# Side-chain swaps in a minibinder against a Burkholderia inclusion body protein

The target was an inclusion body protein from Burkholderia, possibly a single domain of it.

Target sequence: MHTDVIDVLVAIDTESIVNSVGFNNSASNPSTVDPSHVSIAGSGQSAKDNNLLFNSMDPVYWRASAMGLGDPCEIYDFVGTGEVITQPRLESLNGTTLTPNPDNPSEPTVNNNVKMWRWQSTAANKGQVTCGIRFVIVGREGRQTGYYQCNISITTS

The site lay largely on the target's strands, where nonpolar L9, A41, L93 and M116 sat among polar D7, R63 and S65, bordered by loops carrying S43 and M67. The binder, an 88-residue minibinder, met this surface mainly through its third and fourth helices.

Starting binder sequence: RRTKVFAFLEFYKDSYDEDDDISKKFREVLEDFIEKLESARTKKDLKEAYLEFYSDFLDLSNKESGEPDLDDLIILERILQRLFLYLR

Backbone model:
Amino acid sequence: MHTDVIDVLVAIDTESIVNSVGFNNSASNPSTVDPSHVSIAGSGQSAKDNNLLFNSMDPVYWRASAMGLGDPCEIYDFVGTGEVITQPRLESLNGTTLTPNPDNPSEPTVNNNVKMWRWQSTAANKGQVTCGIRFVIVGREGRQTGYYQCNISITTS
Amino acid sequence: RRTKVFAFLEFYKDSYDEDDDISKKFREVLEDFIEKLESARTKKDLKEAYLEFYSDFLDLSNKESGEPDLDDLIILERILQRLFLYLR
Repeated sequence: MHTDVIDVLVAIDTESIVNSVGFNNSASNPSTVDPSHVSIAGSGQSAKDNNLLFNSMDPVYWRASAMGLGDPCEIYDFVGTGEVITQPRLESLNGTTLTPNPDNPSEPTVNNNVKMWRWQSTAANKGQVTCGIRFVIVGREGRQTGYYQCNISITTS
Repeated sequence: RRTKVFAFLEFYKDSYDEDDDISKKFREVLEDFIEKLESARTKKDLKEAYLEFYSDFLDLSNKESGEPDLDDLIILERILQRLFLYLR
């Protein structure tokens, strides 16, 4: 039996978050954000709610990305995993991506050795926890830095 | 800019072979996504379309290959970063 890899995307509406709560320059005491500004997607996961369901031993990768040209963001910590998943570890991988070519769409620009950062974890012990995903937003024009947390439910069965 | 981002999605869809059974499934997932983006009227419509697309794409990747290709995940993330350019 093949264990499915779960790639969880934390899609963050950084513009709405910054407009709502501003920049909080305290990584140890982040601002808890409105769930409506954070969306979670992944294979086999319902987009209806922030409730993730894993099977024991599933590899689970985590990435955050700003949507819609908002300020950039990155995950910096996970809290409250309760060994329901292993504590995620940051890792980097090299990949290839394409940039559209508007003058000749059949010949996009190939970008090799593009570094992708992700958090690696494994669904471990059966149980249910509320996990905090902590992320940073950096203002594109200023040097402002904000720290935020969204809470999600994780169930490993 | 809207024309450009749609042109890229059509190119990405067309990189999947029409005659290959697995590639046909990926083409269908991308075509459904493109249609939803074309009809979207709000940022909410775009978000919902993307989340459904992401889940469907990954479900298919896991079923057919056991895991998603890293290069595809990078492309999907870049689409998200440009998502609001699809709005009319």

All structures and binding outcomes here came from computer prediction, not measurement. Swaps are named by binder position, and each step was compared with the best design so far.

## Step 1: N62E

Binder N62, in helix 3, hydrogen-bonded to target S43 and the backbone of V5. The N62E form was predicted to grip the target less tightly, and was dropped.

Both bonds disappeared, as did one from binder Y54 to the target's D7 backbone. Glutamate cannot donate hydrogen bonds as asparagine does, and its charge lay near target D4, probably adding repulsion.

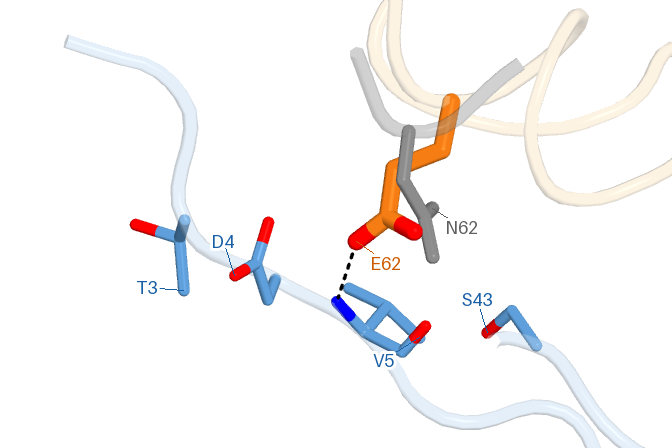
N62E near target D4, V5 and S43, with the old side chain gray, the new one orange and target residues blue. In every panel, a dashed line is a polar contact in that particular model; the text counts only contacts that most of the models share.

## Step 2: L73E

Binder L73, in helix 4, rested against target M116. For the binder carrying L73E, the computed association was strongly disfavored relative to the starting design, which stayed.

No reliable bound arrangement emerged. Burying a charge against methionine would cost hydration with little in return, a plausible explanation.

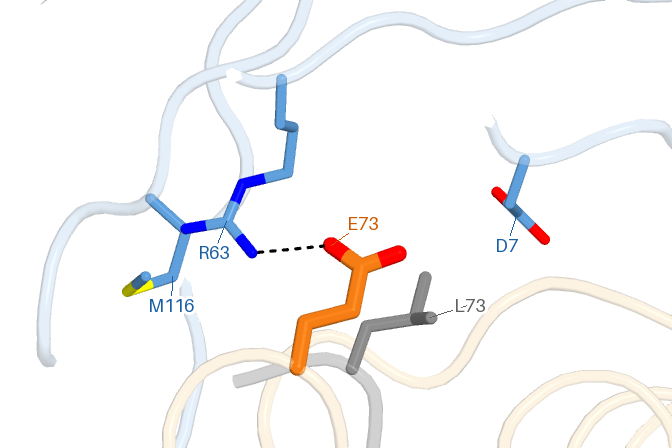
L73E with target D7, R63 and M116.

## Step 3: I74L

Binder I74, also in helix 4, lay against target G95, T97 and M116. With I74L, predicted affinity stayed about where it was, and isoleucine was retained.

Leucine reached the same residues, suggesting that this spot accepted either shape of a similarly sized hydrocarbon.

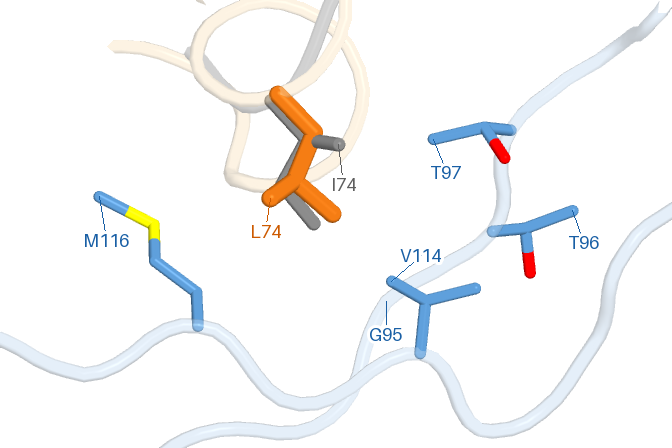
I74L beside target G95, T97 and M116.

## Step 4: L70I + L73N + R78K

Along binder helix 4, L70 touched target L93 and M116, L73 touched M116, and R78 touched T97. This form was predicted to grip far less tightly, and none of the swaps was kept.

The binder could not be placed with confidence. A polar residue at 73 echoed step 2, but the swaps' effects could not be separated.

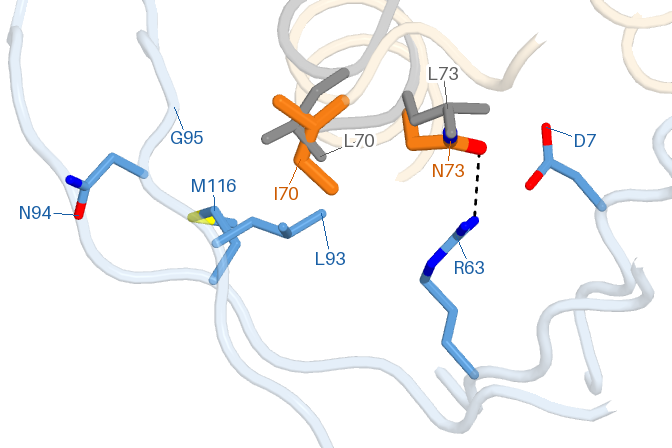
L70I and L73N near target L93, G95 and M116.

## Step 5: F8W + F84M + L85M

Binder F8, in helix 1, contacted target L98 and P100. In helix 4, F84 covered target M67 and G68, while L85 met L69. The modelled association of this variant was strongly disfavored, and it was discarded.

Its placement was uncertain. All the replacements were hydrophobic, so shape may have mattered somewhere among them.

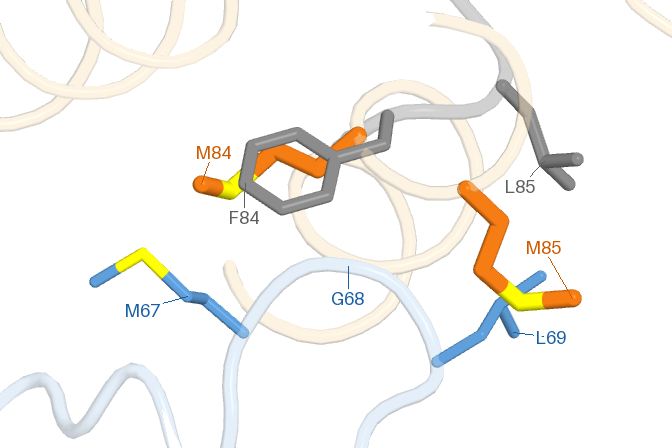
F84M and L85M, laid onto the earlier design's pose, beside target M67, G68 and L69.

## Step 6: L70V

Binder L70 sat against target L93 and M116. With L70V, predicted affinity rose, and this became the best design so far.

Valine kept both partners, while the salt bridge from binder K47 to target D13 vanished. A shorter side chain may have let the helix settle more comfortably, though the contacts did not explain the gain.

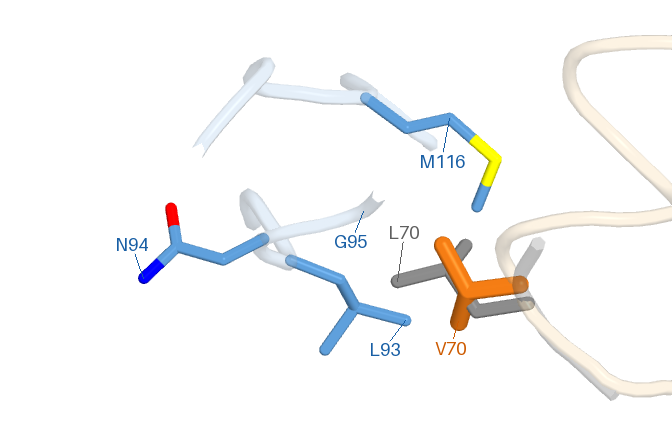
L70V with target L93, N94, G95 and M116.

## Step 7: L51M + E67V + R78N

Binder L51, in helix 3, lay on target S39 and A41. The binder's loop residue E67 touched target V5, and its R78 touched target T97. This form was expected to grip far less tightly, so the L70V design stood.

No convincing complex was obtained. Leucine may have suited those small residues better than flexible methionine, but either of the other swaps could have been responsible.

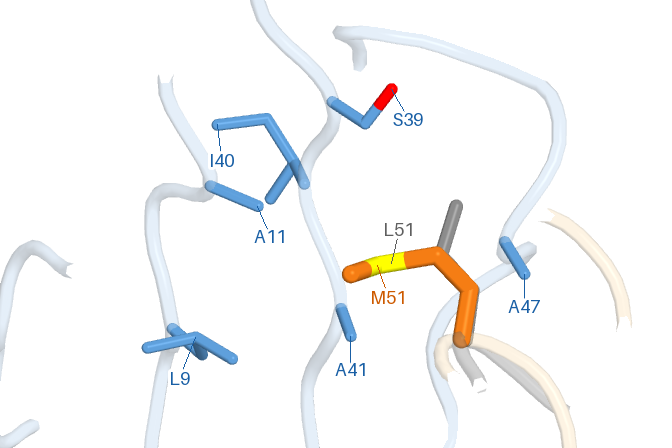
L51M near target S39, A41 and A47.

## Step 8: L58E

Binder L58, in helix 3, contacted target D7 and S43. With L58E, the predicted association was disfavored relative to the best design so far, and the swap was dropped.

Glutamate still touched S43 but brought negative charge close to D7. Other contacts shifted: binder S55 gained a hydrogen bond to the target's Q45 backbone, while binder D59 lost one to G44. As in step 1, like-charge repulsion was a likely cause.

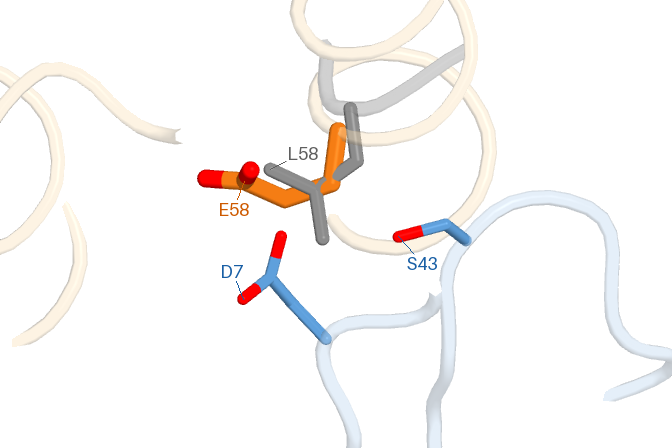
L58E beside target D7 and S43.

## Step 9: Y50W

Binder Y50, in helix 3, leaned on target L9. With Y50W, computed affinity fell sharply, and tyrosine stayed.

Tryptophan still reached L9, but binder L80 lost contact with target A11 and S65. The larger ring may have disturbed the seating of helix 4.

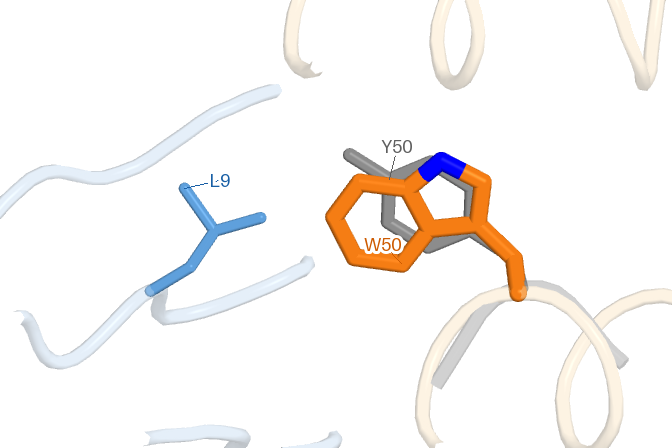
Y50W next to target L9.

## Step 10: F11Y + L58T + D59E

Binder F11, in helix 1, touched target L98 and P108. L58 met target D7 and S43, while D59 touched S43 and hydrogen-bonded to the G44 backbone. This form was predicted to grip more tightly, and all three swaps were carried forward.

Y11 had no lasting target contact, T58 hydrogen-bonded to S43, and E59 lay against S43 and G44. Binder S55 gained hydrogen bonds to the target's G44 and Q45 backbone, although binder Y54, L80 and L85 shed some packing. A better polar fit along this loop may have helped, but no single swap could be credited.

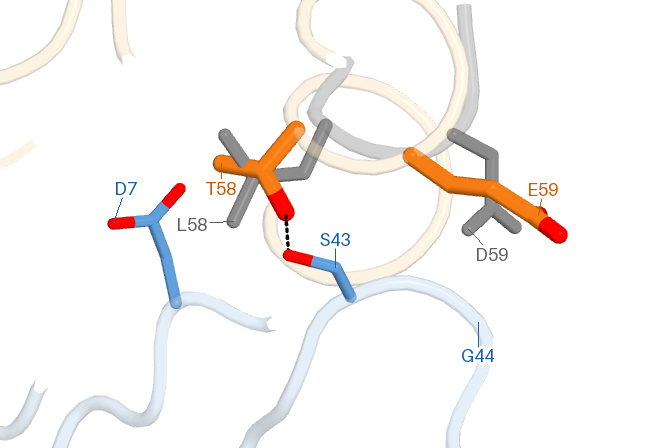
L58T and D59E with target D7, S43 and G44.

## Step 11: L51R + L73Y + E77D

Binder L51 covered target S39, A41 and A47, and L73 met M116. E77, in helix 4, formed a salt bridge with target R63 and touched S65. The modelled association of this variant was strongly disfavored, and it was set aside.

The prediction gave no dependable docking. Charge against alanines, added bulk near M116 and a shorter reach toward R63 were all possible causes.

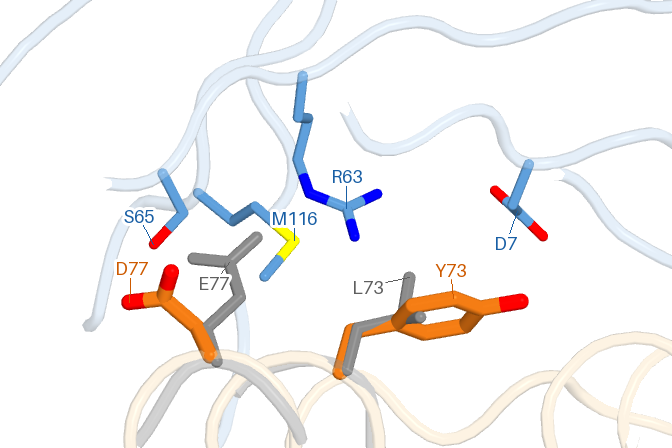
L73Y and E77D, laid onto the earlier design's pose, near target R63, S65 and M116.

## Step 12: Y50H

Binder Y50 still rested on target L9. With Y50H, predicted affinity fell steeply, and the swap was dropped.

The bound position became uncertain. Histidine is smaller and more polar than tyrosine, and tryptophan is larger, so steps 9 and 12 together suggested a narrow preference for ring size and character.

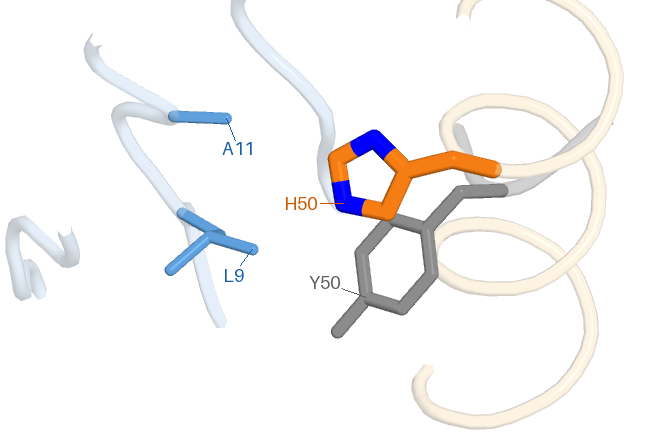
Y50H, laid onto the earlier design's pose, near target L9 and A11.

## Step 13: P68V

Binder P68, in the loop before helix 4, contacted target V5, D7 and Y61. The P68V form was predicted to grip more tightly and became the best design so far.

Valine only grazed D7, while binder T58 gained contact with that residue. These contacts hardly accounted for the improvement; removing proline's backbone constraint may have let the loop relax.

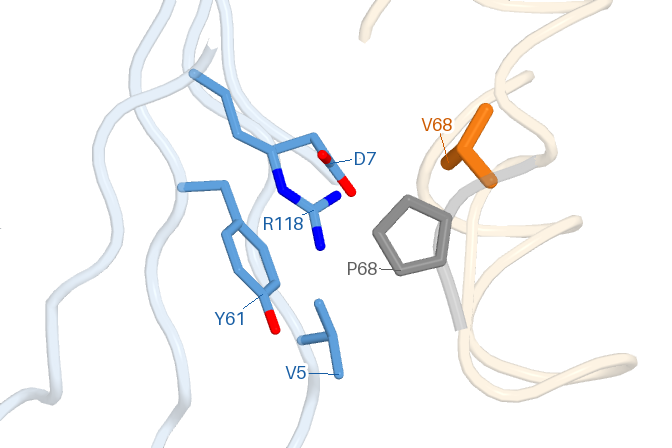
P68V with target V5, D7 and Y61.

## Step 14: Y50K + L73R + E77D

Binder Y50 touched target L9, L73 touched M116, and E77 paired with R63 while hydrogen-bonding to S65. For this variant, the computed association was strongly disfavored, and the P68V design stood.

No trustworthy complex formed in the model. Placing charges at hydrophobic contacts probably hurt, while the effect of E77D, again accompanied by other swaps, remained unknown.

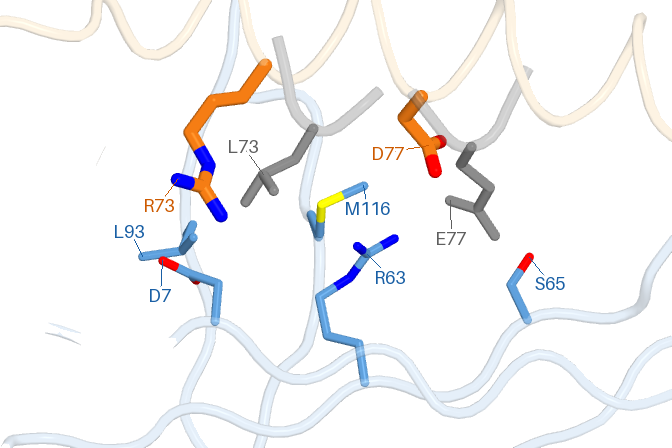
L73R and E77D, laid onto the earlier design's pose, near target R63, S65 and M116.

## Step 15: T58Y

Binder T58 touched target D7 and hydrogen-bonded to S43. With T58Y, predicted affinity fell sharply, so threonine stayed.

The binder had no well-defined position. Leucine and threonine had both been accommodated here, suggesting that the aromatic ring was too bulky.

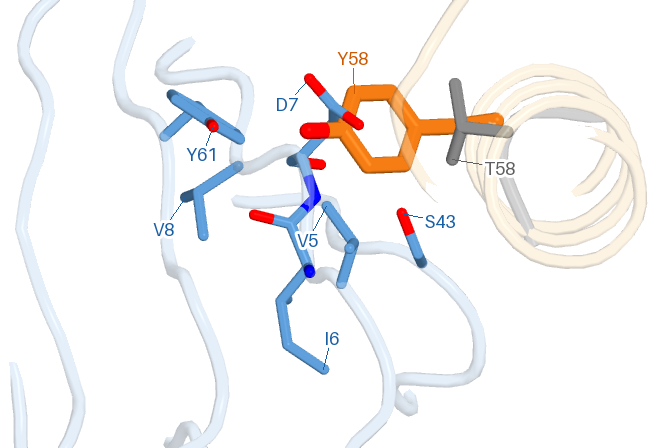
T58Y, laid onto the earlier design's pose, near target V5, D7 and S43.

## Step 16: R78D

Binder R78 by now had no persistent contact with the target. The R78D form was predicted to grip less tightly and was not kept.

Aspartate just brushed target L98 and P100. Binder I74 and L85 picked up target G95 and L69, respectively, while binder L80 lost S65. These shifts offered no clear explanation, though aspartate's poor helix-forming tendency may have contributed.

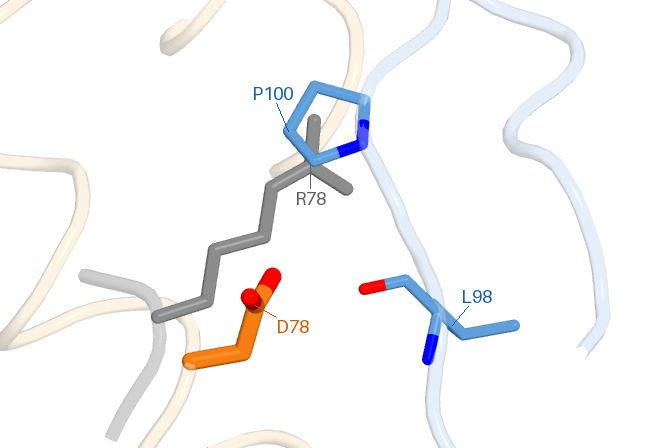
R78D near target L98 and P100.

## The final design

The best design overall came from step 13 and carried F11Y + L58T + D59E + P68V + L70V. Its interface was modelled confidently, and its predicted binding was far better than at the start.

Final binder sequence: RRTKVFAFLEYYKDSYDEDDDISKKFREVLEDFIEKLESARTKKDLKEAYLEFYSDFTELSNKESGEVDVDDLIILERILQRLFLYLR

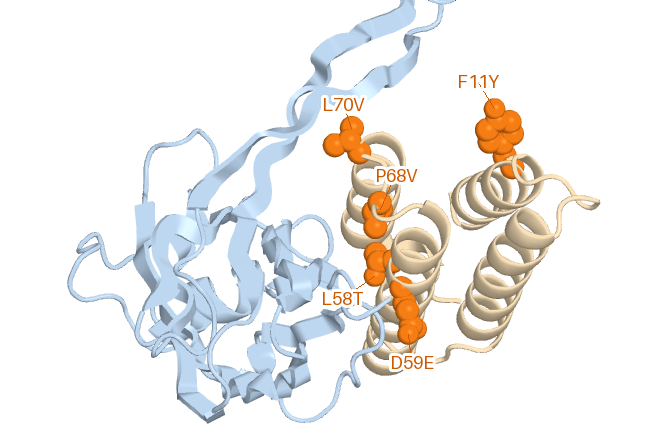
The final complex, with the target pale blue, the binder pale orange and side chains that differ from the start as orange spheres.

## What this target wants from a binder

The predictions favored well-fitted hydrophobic contacts from helices 3 and 4. Binder position 50 did best with tyrosine against target L9. Around target M116, the preferred residues were valine at 70, leucine at 73, and isoleucine or leucine at 74. Binder L51, Y54, L80 and F84 supplied further packing, though none was tested alone.

The favored polar contacts came from binder S55, T58 and N62, which hydrogen-bonded to the target's S43 loop and the stretch around V5 and D7. Binder E77 paired with target R63, although its contribution was never isolated. In the binder's loop, valine at 68 was preferred to proline.

The predictions argued against glutamate at 58 or 62, near the target's aspartates, and against a bulky ring at 58. They also disfavored tryptophan or histidine at 50, glutamate at 73 and aspartate at 78.